The target was a DNA-binding response regulator of the OmpR family from Brevundimonas.

Target sequence: MSNRVLIVEDDAMLREAMDLILTQAGYQVLTAATGAGVTALATRFEPHLVLLDVSLPDTSGVEVLRNLRRWNVRVPVVMVTANRTPEIVRDVMASGGNGYLLKPFEPKDLIDRVRRALSPSSPRTGG

Starting nanobody, numbered sequentially rather than by an antibody scheme: QVQLVESGGGMVQPGGSLRLSCAASGFTFSSYIMSWVRRAPGKGPEWVSSISKSGAPTLYADSVKGRFTISRDNAKNTLYLQMNSLKPEDTALYYCAKVSQGPGGVTEDWGQGTQVTVSS

Predicted complex (target, then binder):
Amino acid sequence: MSNRVLIVEDDAMLREAMDLILTQAGYQVLTAATGAGVTALATRFEPHLVLLDVSLPDTSGVEVLRNLRRWNVRVPVVMVTANRTPEIVRDVMASGGNGYLLKPFEPKDLIDRVRRALSPSSPRTGG
Amino acid sequence: QVQLVESGGGMVQPGGSLRLSCAASGFTFSSYIMSWVRRAPGKGPEWVSSISKSGAPTLYADSVKGRFTISRDNAKNTLYLQMNSLKPEDTALYYCAKVSQGPGGVTEDWGQGTQVTVSS
């Protein structure tokens, strides 16, 4: 059984890169380009990890995270962001996020972050 | 039925070049990540390169990075591998692979392969 990763990322090139990297590493991958419907998608796909862009065309990734937690979807969520401002860190931690991946990143950085987040005792970030 | 037919192999001297092709049918080619895998004599399969559904981005094994280029033409349902600066250690049977995901994890469908022999 391979672990399932849901990627929510609006940039088509980056979304395809993340899909390629993680699929090659042996993960089962599902992608979405917008925040709309992510809670329903996560409920059906049952991911072990969600990689969630902070900036989405229809909503903020922080709002998507908040909605996941409102519906009791407890899956680990790692936020993907170009900037890690104190406000973003505070909002993510308050909303129940599980860490960050800064853009730009190398394939190894993505794989390492996913492995850490899927570890049975995943460390908290920012906290 | 998934069908993958590799071609373009042959014998070449060290430092030479070859271009492999893989004709795909029986599935929606543009919907799948594709890979090249090779099997050297007496050895198990070794992953060579993978390419995204759209054709960019790409990934390479360290042993071939900078020498090999994977590409695809989704209109022609064809996968390619351009191999430059070939070395004797590149001698292998080269397979085109369709990468699928499902409840059992990641699986691959392979063609029958095309032989590449690098020898002086």

Every structure and binding outcome here came from prediction, and none was measured.

The first variant carried P57F in the nanobody's CDR2, where Pro57 rested against the target's helical residues Glu16 and Ala17. The predicted call on P57F: better. Phe57 kept those contacts and reached target Met13, while the binder's Ser52 picked up a contact with target Leu20. The larger aromatic ring probably covered more of the helix than proline could. This variant became the incumbent, the best design so far and the base for the next mutation.

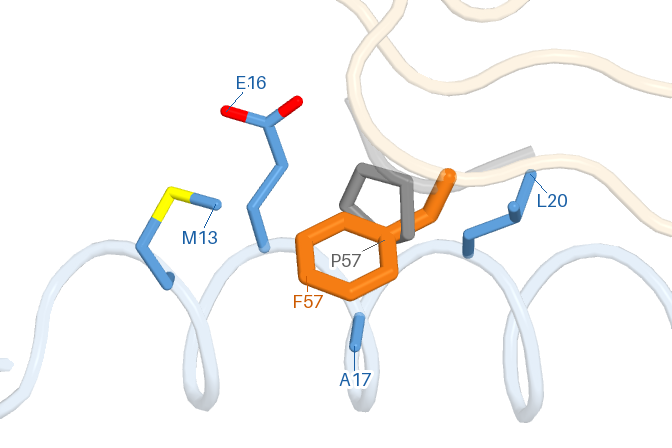
P57F, with the old side chain in gray, the new one in orange, and target Met13, Glu16, Ala17 and Leu20 in blue. Each close-up shows one of several predicted models, with close polar atoms joined by dashes; the text follows the consensus of the predictions, so the two can differ.

S54R changed a CDR2 serine that hydrogen-bonded to target Glu16 through both its backbone and its side chain. In the prediction, S54R seemed unfavorable to binding when placed in the incumbent. Arg54 kept the backbone bond, lay against Glu16 and formed a salt bridge with it, while the binder's Gln101 lost contact with target Gln28. An exposed charge pair on a long, flexible side chain may have been a poor trade for a compact hydroxyl bond. Ser54 stayed.

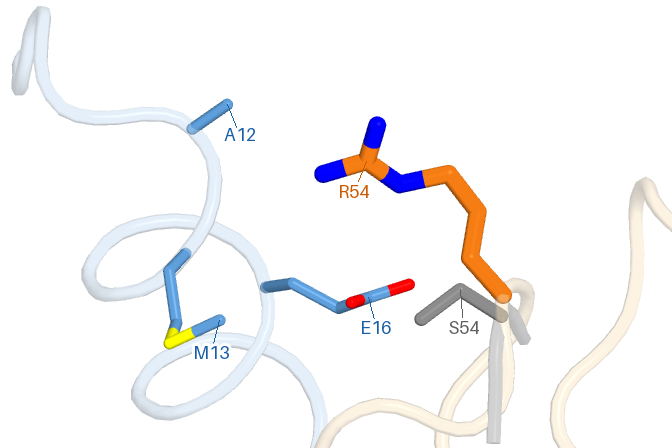
S54R beside target Ala12, Met13 and Glu16.

S31D put an acid in CDR1, at a serine with no consistent target contact. Of the two, the incumbent and the S31D variant, neither was predicted to be the better binder. Asp31 found no steady partner either, which likely explains why the added charge mattered so little. The mutation was not kept.

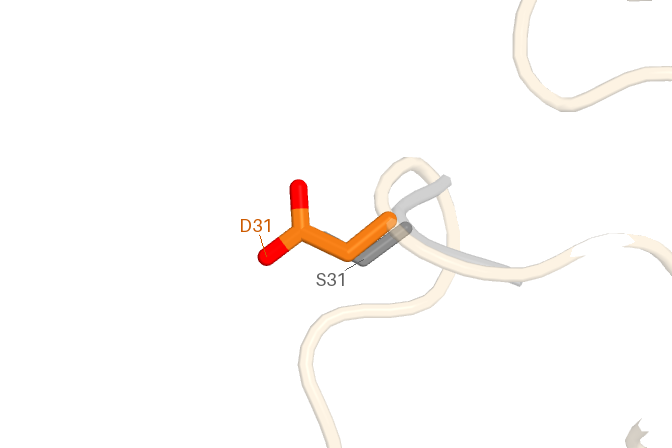
S31D, with no target residue near enough to be shown.

S52N replaced the CDR2 serine that hydrogen-bonded to target Glu16 and sat against both Glu16 and Leu20. Carrying S52N, the binder was predicted to interact with the target far more weakly than the incumbent did. Asn52 retained only the Leu20 contact. Around it, binder Lys53 lost its salt bridge to target Asp19, Ile33 lost contact with that same aspartate, and Ser54 lost its backbone bond to Glu16. A new hydrogen bond from binder Ser35 to target Gln24 did not compensate. The bulkier amide probably unsettled a closely fitted loop, and Ser52 was retained.

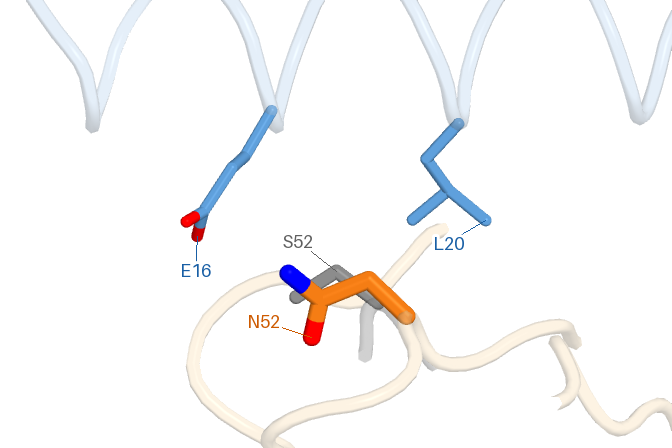
S52N with target Glu16 and Leu20.

Q101L altered CDR3, where Gln101 hydrogen-bonded to target Thr23 and the backbone of Val29, and lay against Thr23, Gln28 and Val29. The computed call on Q101L: far worse. Leu101 was left touching only Gln28. A leucine side chain cannot make hydrogen bonds, so the loss suggested that this patch of the target called for a polar partner. The incumbent stood.

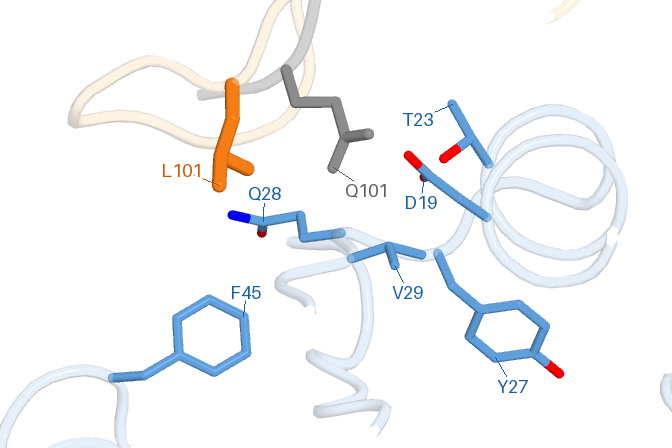
Q101L among target Asp19, Thr23, Tyr27, Gln28, Val29 and Phe45.

V106A trimmed a CDR3 valine that leaned on Gly26, in a loop of the target. Placed in this incumbent, V106A seemed to matter little for predicted binding. Ala106 only grazed target Thr23, and the contacts of binder Leu59 with target Ile21 and of binder Gln101 with Thr23 were reduced. The contacts did not explain why this lost packing cost so little. Val106 remained.

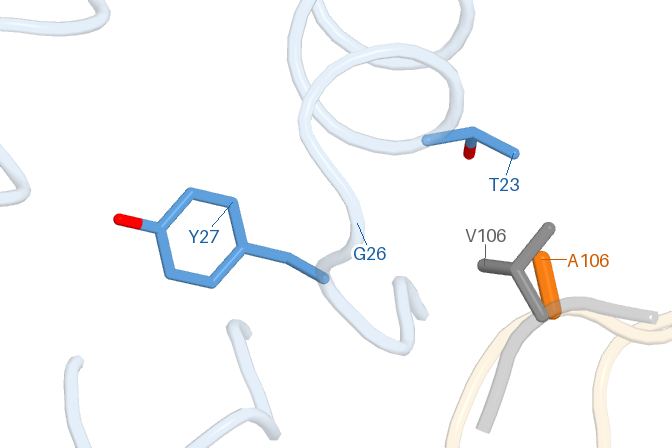
V106A near target Thr23, Gly26 and Tyr27.

A56S added a hydroxyl to a CDR2 alanine that just brushed target Met13 and Glu16. Between the incumbent and the A56S variant, the better predicted binder was the variant. Ser56 hydrogen-bonded to Glu16, joining binder Ser52 and Ser54 around that residue. The binder's Phe57 shifted from target Met13 and Glu16 to Leu20 and Ile21, and its Ile33 lost contact with target Asp19. A carboxylate can accept several hydrogen bonds, so the extra donor plausibly helped, as may the ring's new hydrophobic seat. A56S joined P57F in the incumbent.

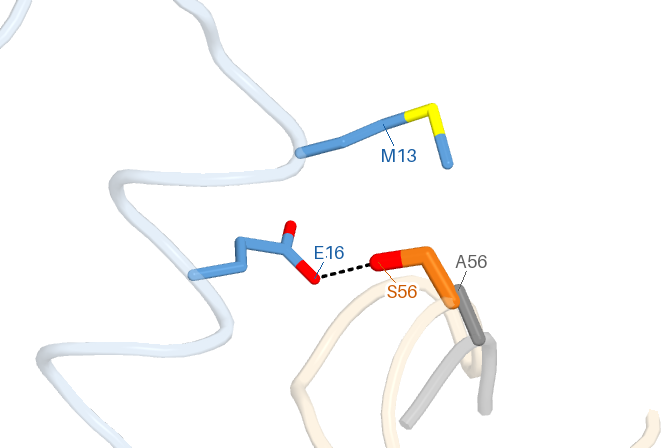
A56S with target Met13 and Glu16.

I33G removed the CDR1 side chain that lay across target Leu20 and Thr23. With I33G, the binder's modelled interaction with the target was weaker than the incumbent's. Gly33 hardly reached Leu20. Binder Lys53 gained contact with target Glu16 but gave up its salt bridge to Asp19, binder Trp47 lost its hydrogen bond to target Gln24, and binder Ser52 no longer nestled against Glu16. Isoleucine appeared both to cover the helix and to help seat the surrounding residues, and it was kept.

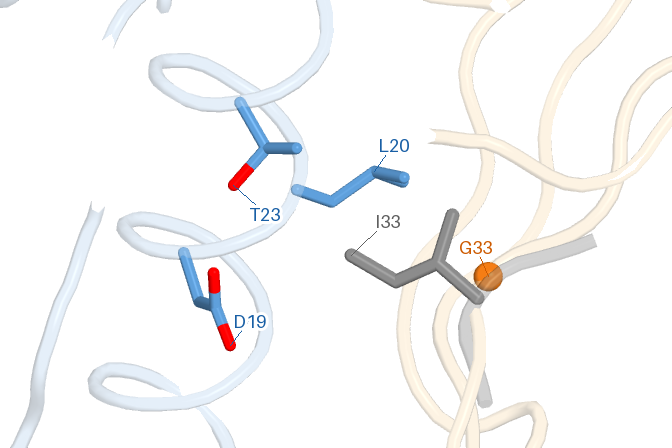
I33G facing target Asp19, Leu20 and Thr23.

G102Q gave a side chain to a CDR3 glycine whose backbone hydrogen-bonded to target Gln28. The predicted call on G102Q: no real difference. Gln102 made the same backbone bond, and binder Ile33 regained contact with target Asp19. The new side chain found no partner on the target, so it presumably had little to add. The incumbent was unchanged.

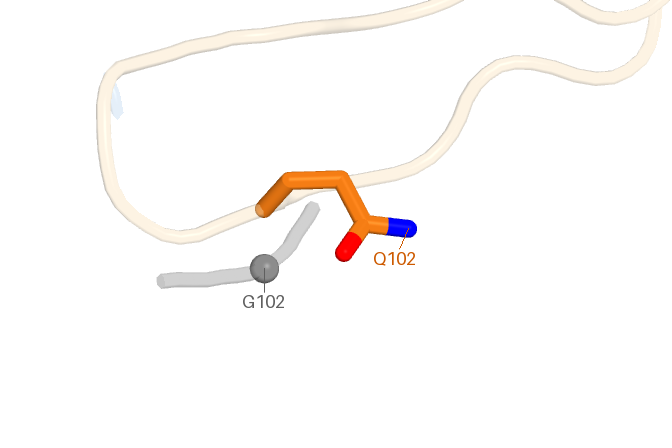
G102Q, with no target residue within drawing range.

I33T put a smaller, more polar residue in place of the binder isoleucine that covered target Leu20 and Thr23. In the model, I33T seemed highly unfavorable to binding. Thr33 made only glancing contact with Leu20, despite being branched like isoleucine. Together with I33G, this pointed to a need for hydrophobic reach, although the contacts did not show why threonine cost more than glycine. Ile33 again stayed.

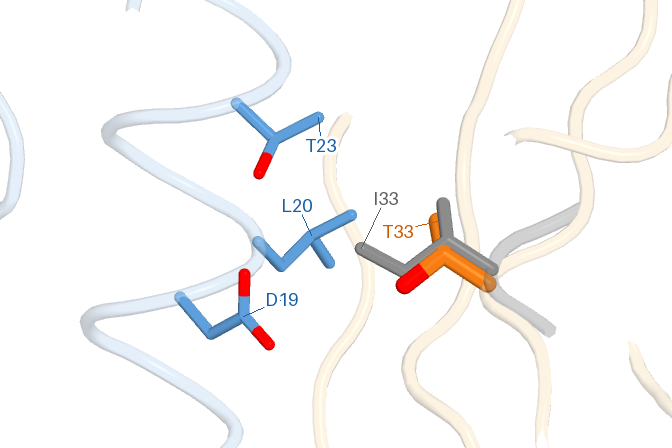
I33T facing target Asp19, Leu20 and Thr23.

Q101N shortened the CDR3 glutamine by a methylene group. In the current incumbent, its contact with the target amounted to a hydrogen bond to Thr23. Of the incumbent and the Q101N variant, the one expected to bind better was the variant. Asn101 kept that bond, settled against target Thr23 and Gln28, and hydrogen-bonded to the backbones of Tyr27 and Val29. Binder Ile33 and Val106 also gained contacts with target Asp19 and Gly26, respectively. Unlike leucine, asparagine preserved the amide, and its shorter stalk probably positioned that group better against the target backbone. Q101N was carried forward with A56S/P57F.

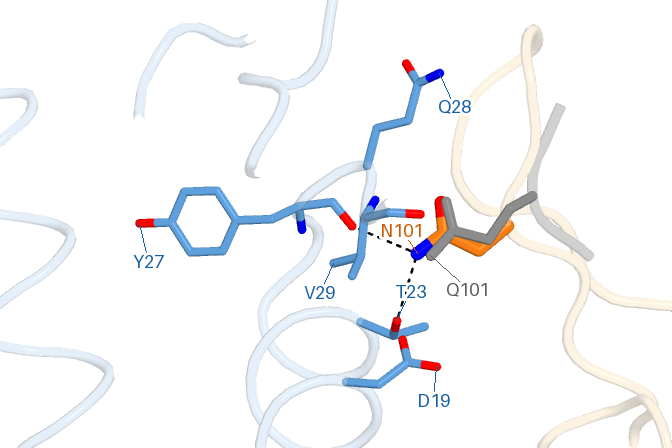
Q101N among target Asp19, Thr23, Tyr27, Gln28 and Val29.

G105P introduced a rigid residue at a CDR3 glycine that skimmed target Gln28. Carrying G105P, the binder formed a predicted interaction that roughly matched the incumbent's. Pro105 still only skimmed Gln28. Binder Asn101 gained packing against target Val29, and the backbones of binder Gly102 and Pro103 formed hydrogen bonds to Val29 and Gln28, respectively. However, binder Val106 came away from target Thr23 and Gly26. The gains and losses may have cancelled, and the mutation was not adopted.

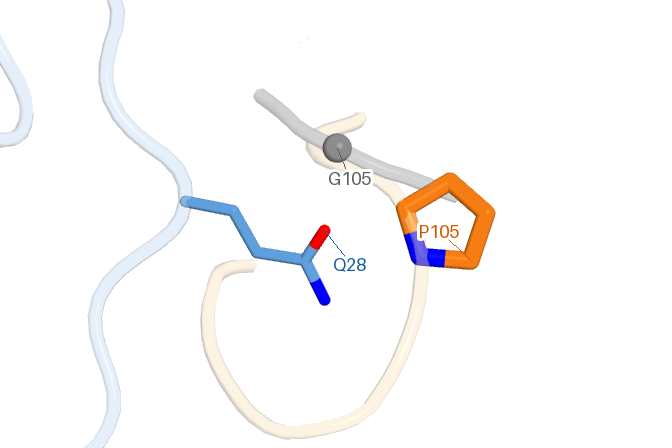
G105P next to target Gln28.

S35D placed a carboxylate at a CDR1 serine in marginal contact with target Gln24. The computed call on S35D: worse. Asp35 was just as marginal a partner for Gln24, so the contacts offered no explanation. One possibility is that a charge was costly in a partly sheltered spot with nothing to balance it. Ser35 was kept.

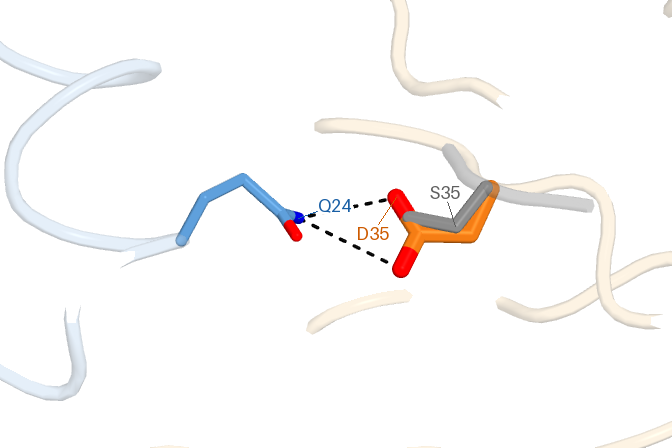
S35D next to target Gln24.

S50R exchanged a CDR2 serine, hydrogen-bonded to target Gln24, for arginine. Placed in the incumbent, S50R appeared severely unfavorable to predicted binding. The prediction gave no reliable arrangement of the complex, so no new contacts could be read. Arginine was perhaps too large for the space that serine occupied, and the variant was dropped.

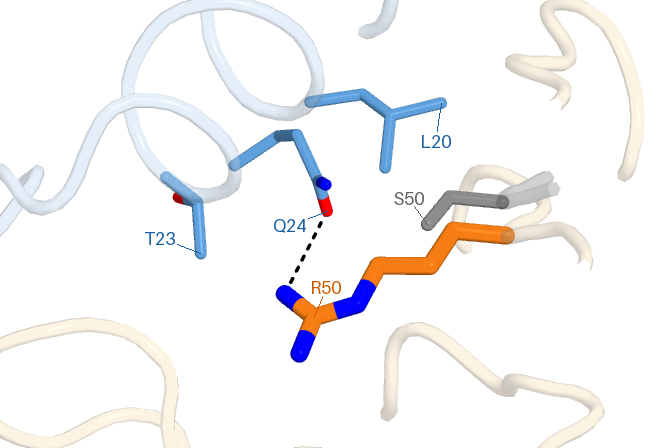
S50R with target Leu20, Thr23 and Gln24.

V106A came up again, now in the A56S/P57F/Q101N background, where the valine touched target Thr23 as well as Gly26. Of the two designs, the better predicted binder was the incumbent. Ala106 once more only grazed Thr23, and binder Asn101 lost both its packing against Thr23 and its bond to the backbone of target Tyr27. The valine may have been bracing the asparagine's contacts, which would explain why a previously neutral mutation now carried a cost. Val106 stayed.

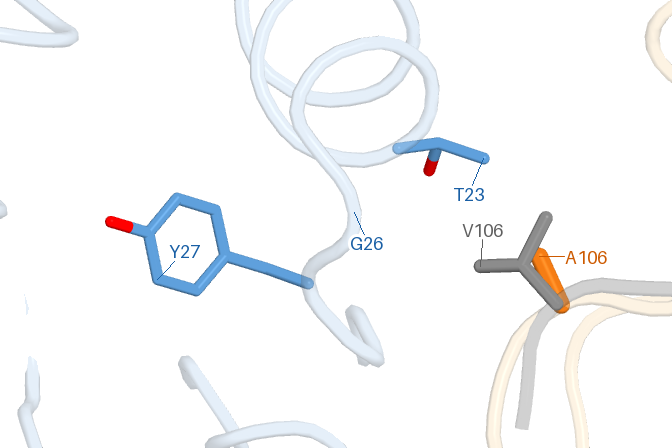
V106A alongside target Thr23, Gly26 and Tyr27.

G102S placed a small polar side chain on the CDR3 glycine that bonded through its backbone to target Gln28. With G102S, the binder's computed interaction was weaker than the incumbent's. Ser102 preserved the backbone bond, but binder Asn101 lost its packing against target Thr23 and its bond to the Tyr27 backbone, and binder Val106 left target Gly26. Serine may have nudged the loop out of position. Glutamine had been tolerated here before Q101N, so the penalty could reflect either serine itself or the newer loop arrangement. Gly102 was retained.

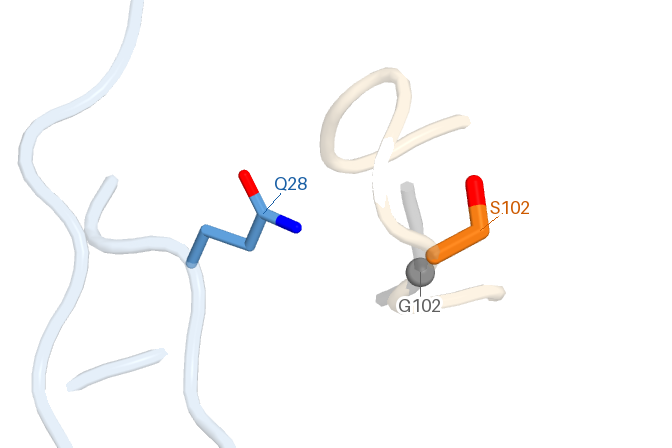
G102S next to target Gln28.

The best design overall was A56S/P57F/Q101N, which had a confidently modelled interface and was predicted to bind far better than the starting nanobody.

Final sequence: QVQLVESGGGMVQPGGSLRLSCAASGFTFSSYIMSWVRRAPGKGPEWVSSISKSGSFTLYADSVKGRFTISRDNAKNTLYLQMNSLKPEDTALYYCAKVSNGPGGVTEDWGQGTQVTVSS

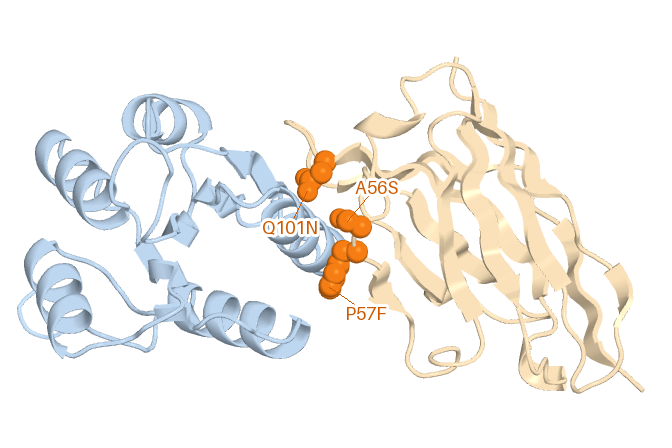
The whole final complex, with the target in pale blue, the binder in pale orange and the side chains of A56S/P57F/Q101N as orange spheres.

Taken together, the predictions favored a binder that met the target's Glu16 with small hydroxyl side chains, serines at positions 52, 54 and 56, and paired its Asp19 with Lys53. Along the same helical face, they favored substantial hydrophobic residues: binder Ile33 over target Leu20 and Thr23, and binder Phe57 over Ala17, Leu20 and Ile21. The binder's Leu59 extended that cover, and its Trp47 and Ser50 hydrogen-bonded to target Gln24, although Trp47, Lys53 and Leu59 were never themselves mutated. In CDR3, the preferred arrangement was a short amide at 101, bonded to target Thr23 and the backbones of Tyr27 and Val29, with the binder's Gly102 and Val106 apparently supporting it.

The predictions disfavored the larger replacements tried for the binder's serines at 50, 52 and 54, even when one created a salt bridge. They also went against shrinking Ile33, an acid at 35, leucine at 101 and, with Asn101 in place, serine at 102 or alanine at 106. What this target appeared to want was hydrophobic bulk on its helix and short, well-placed polar groups at either end of that patch.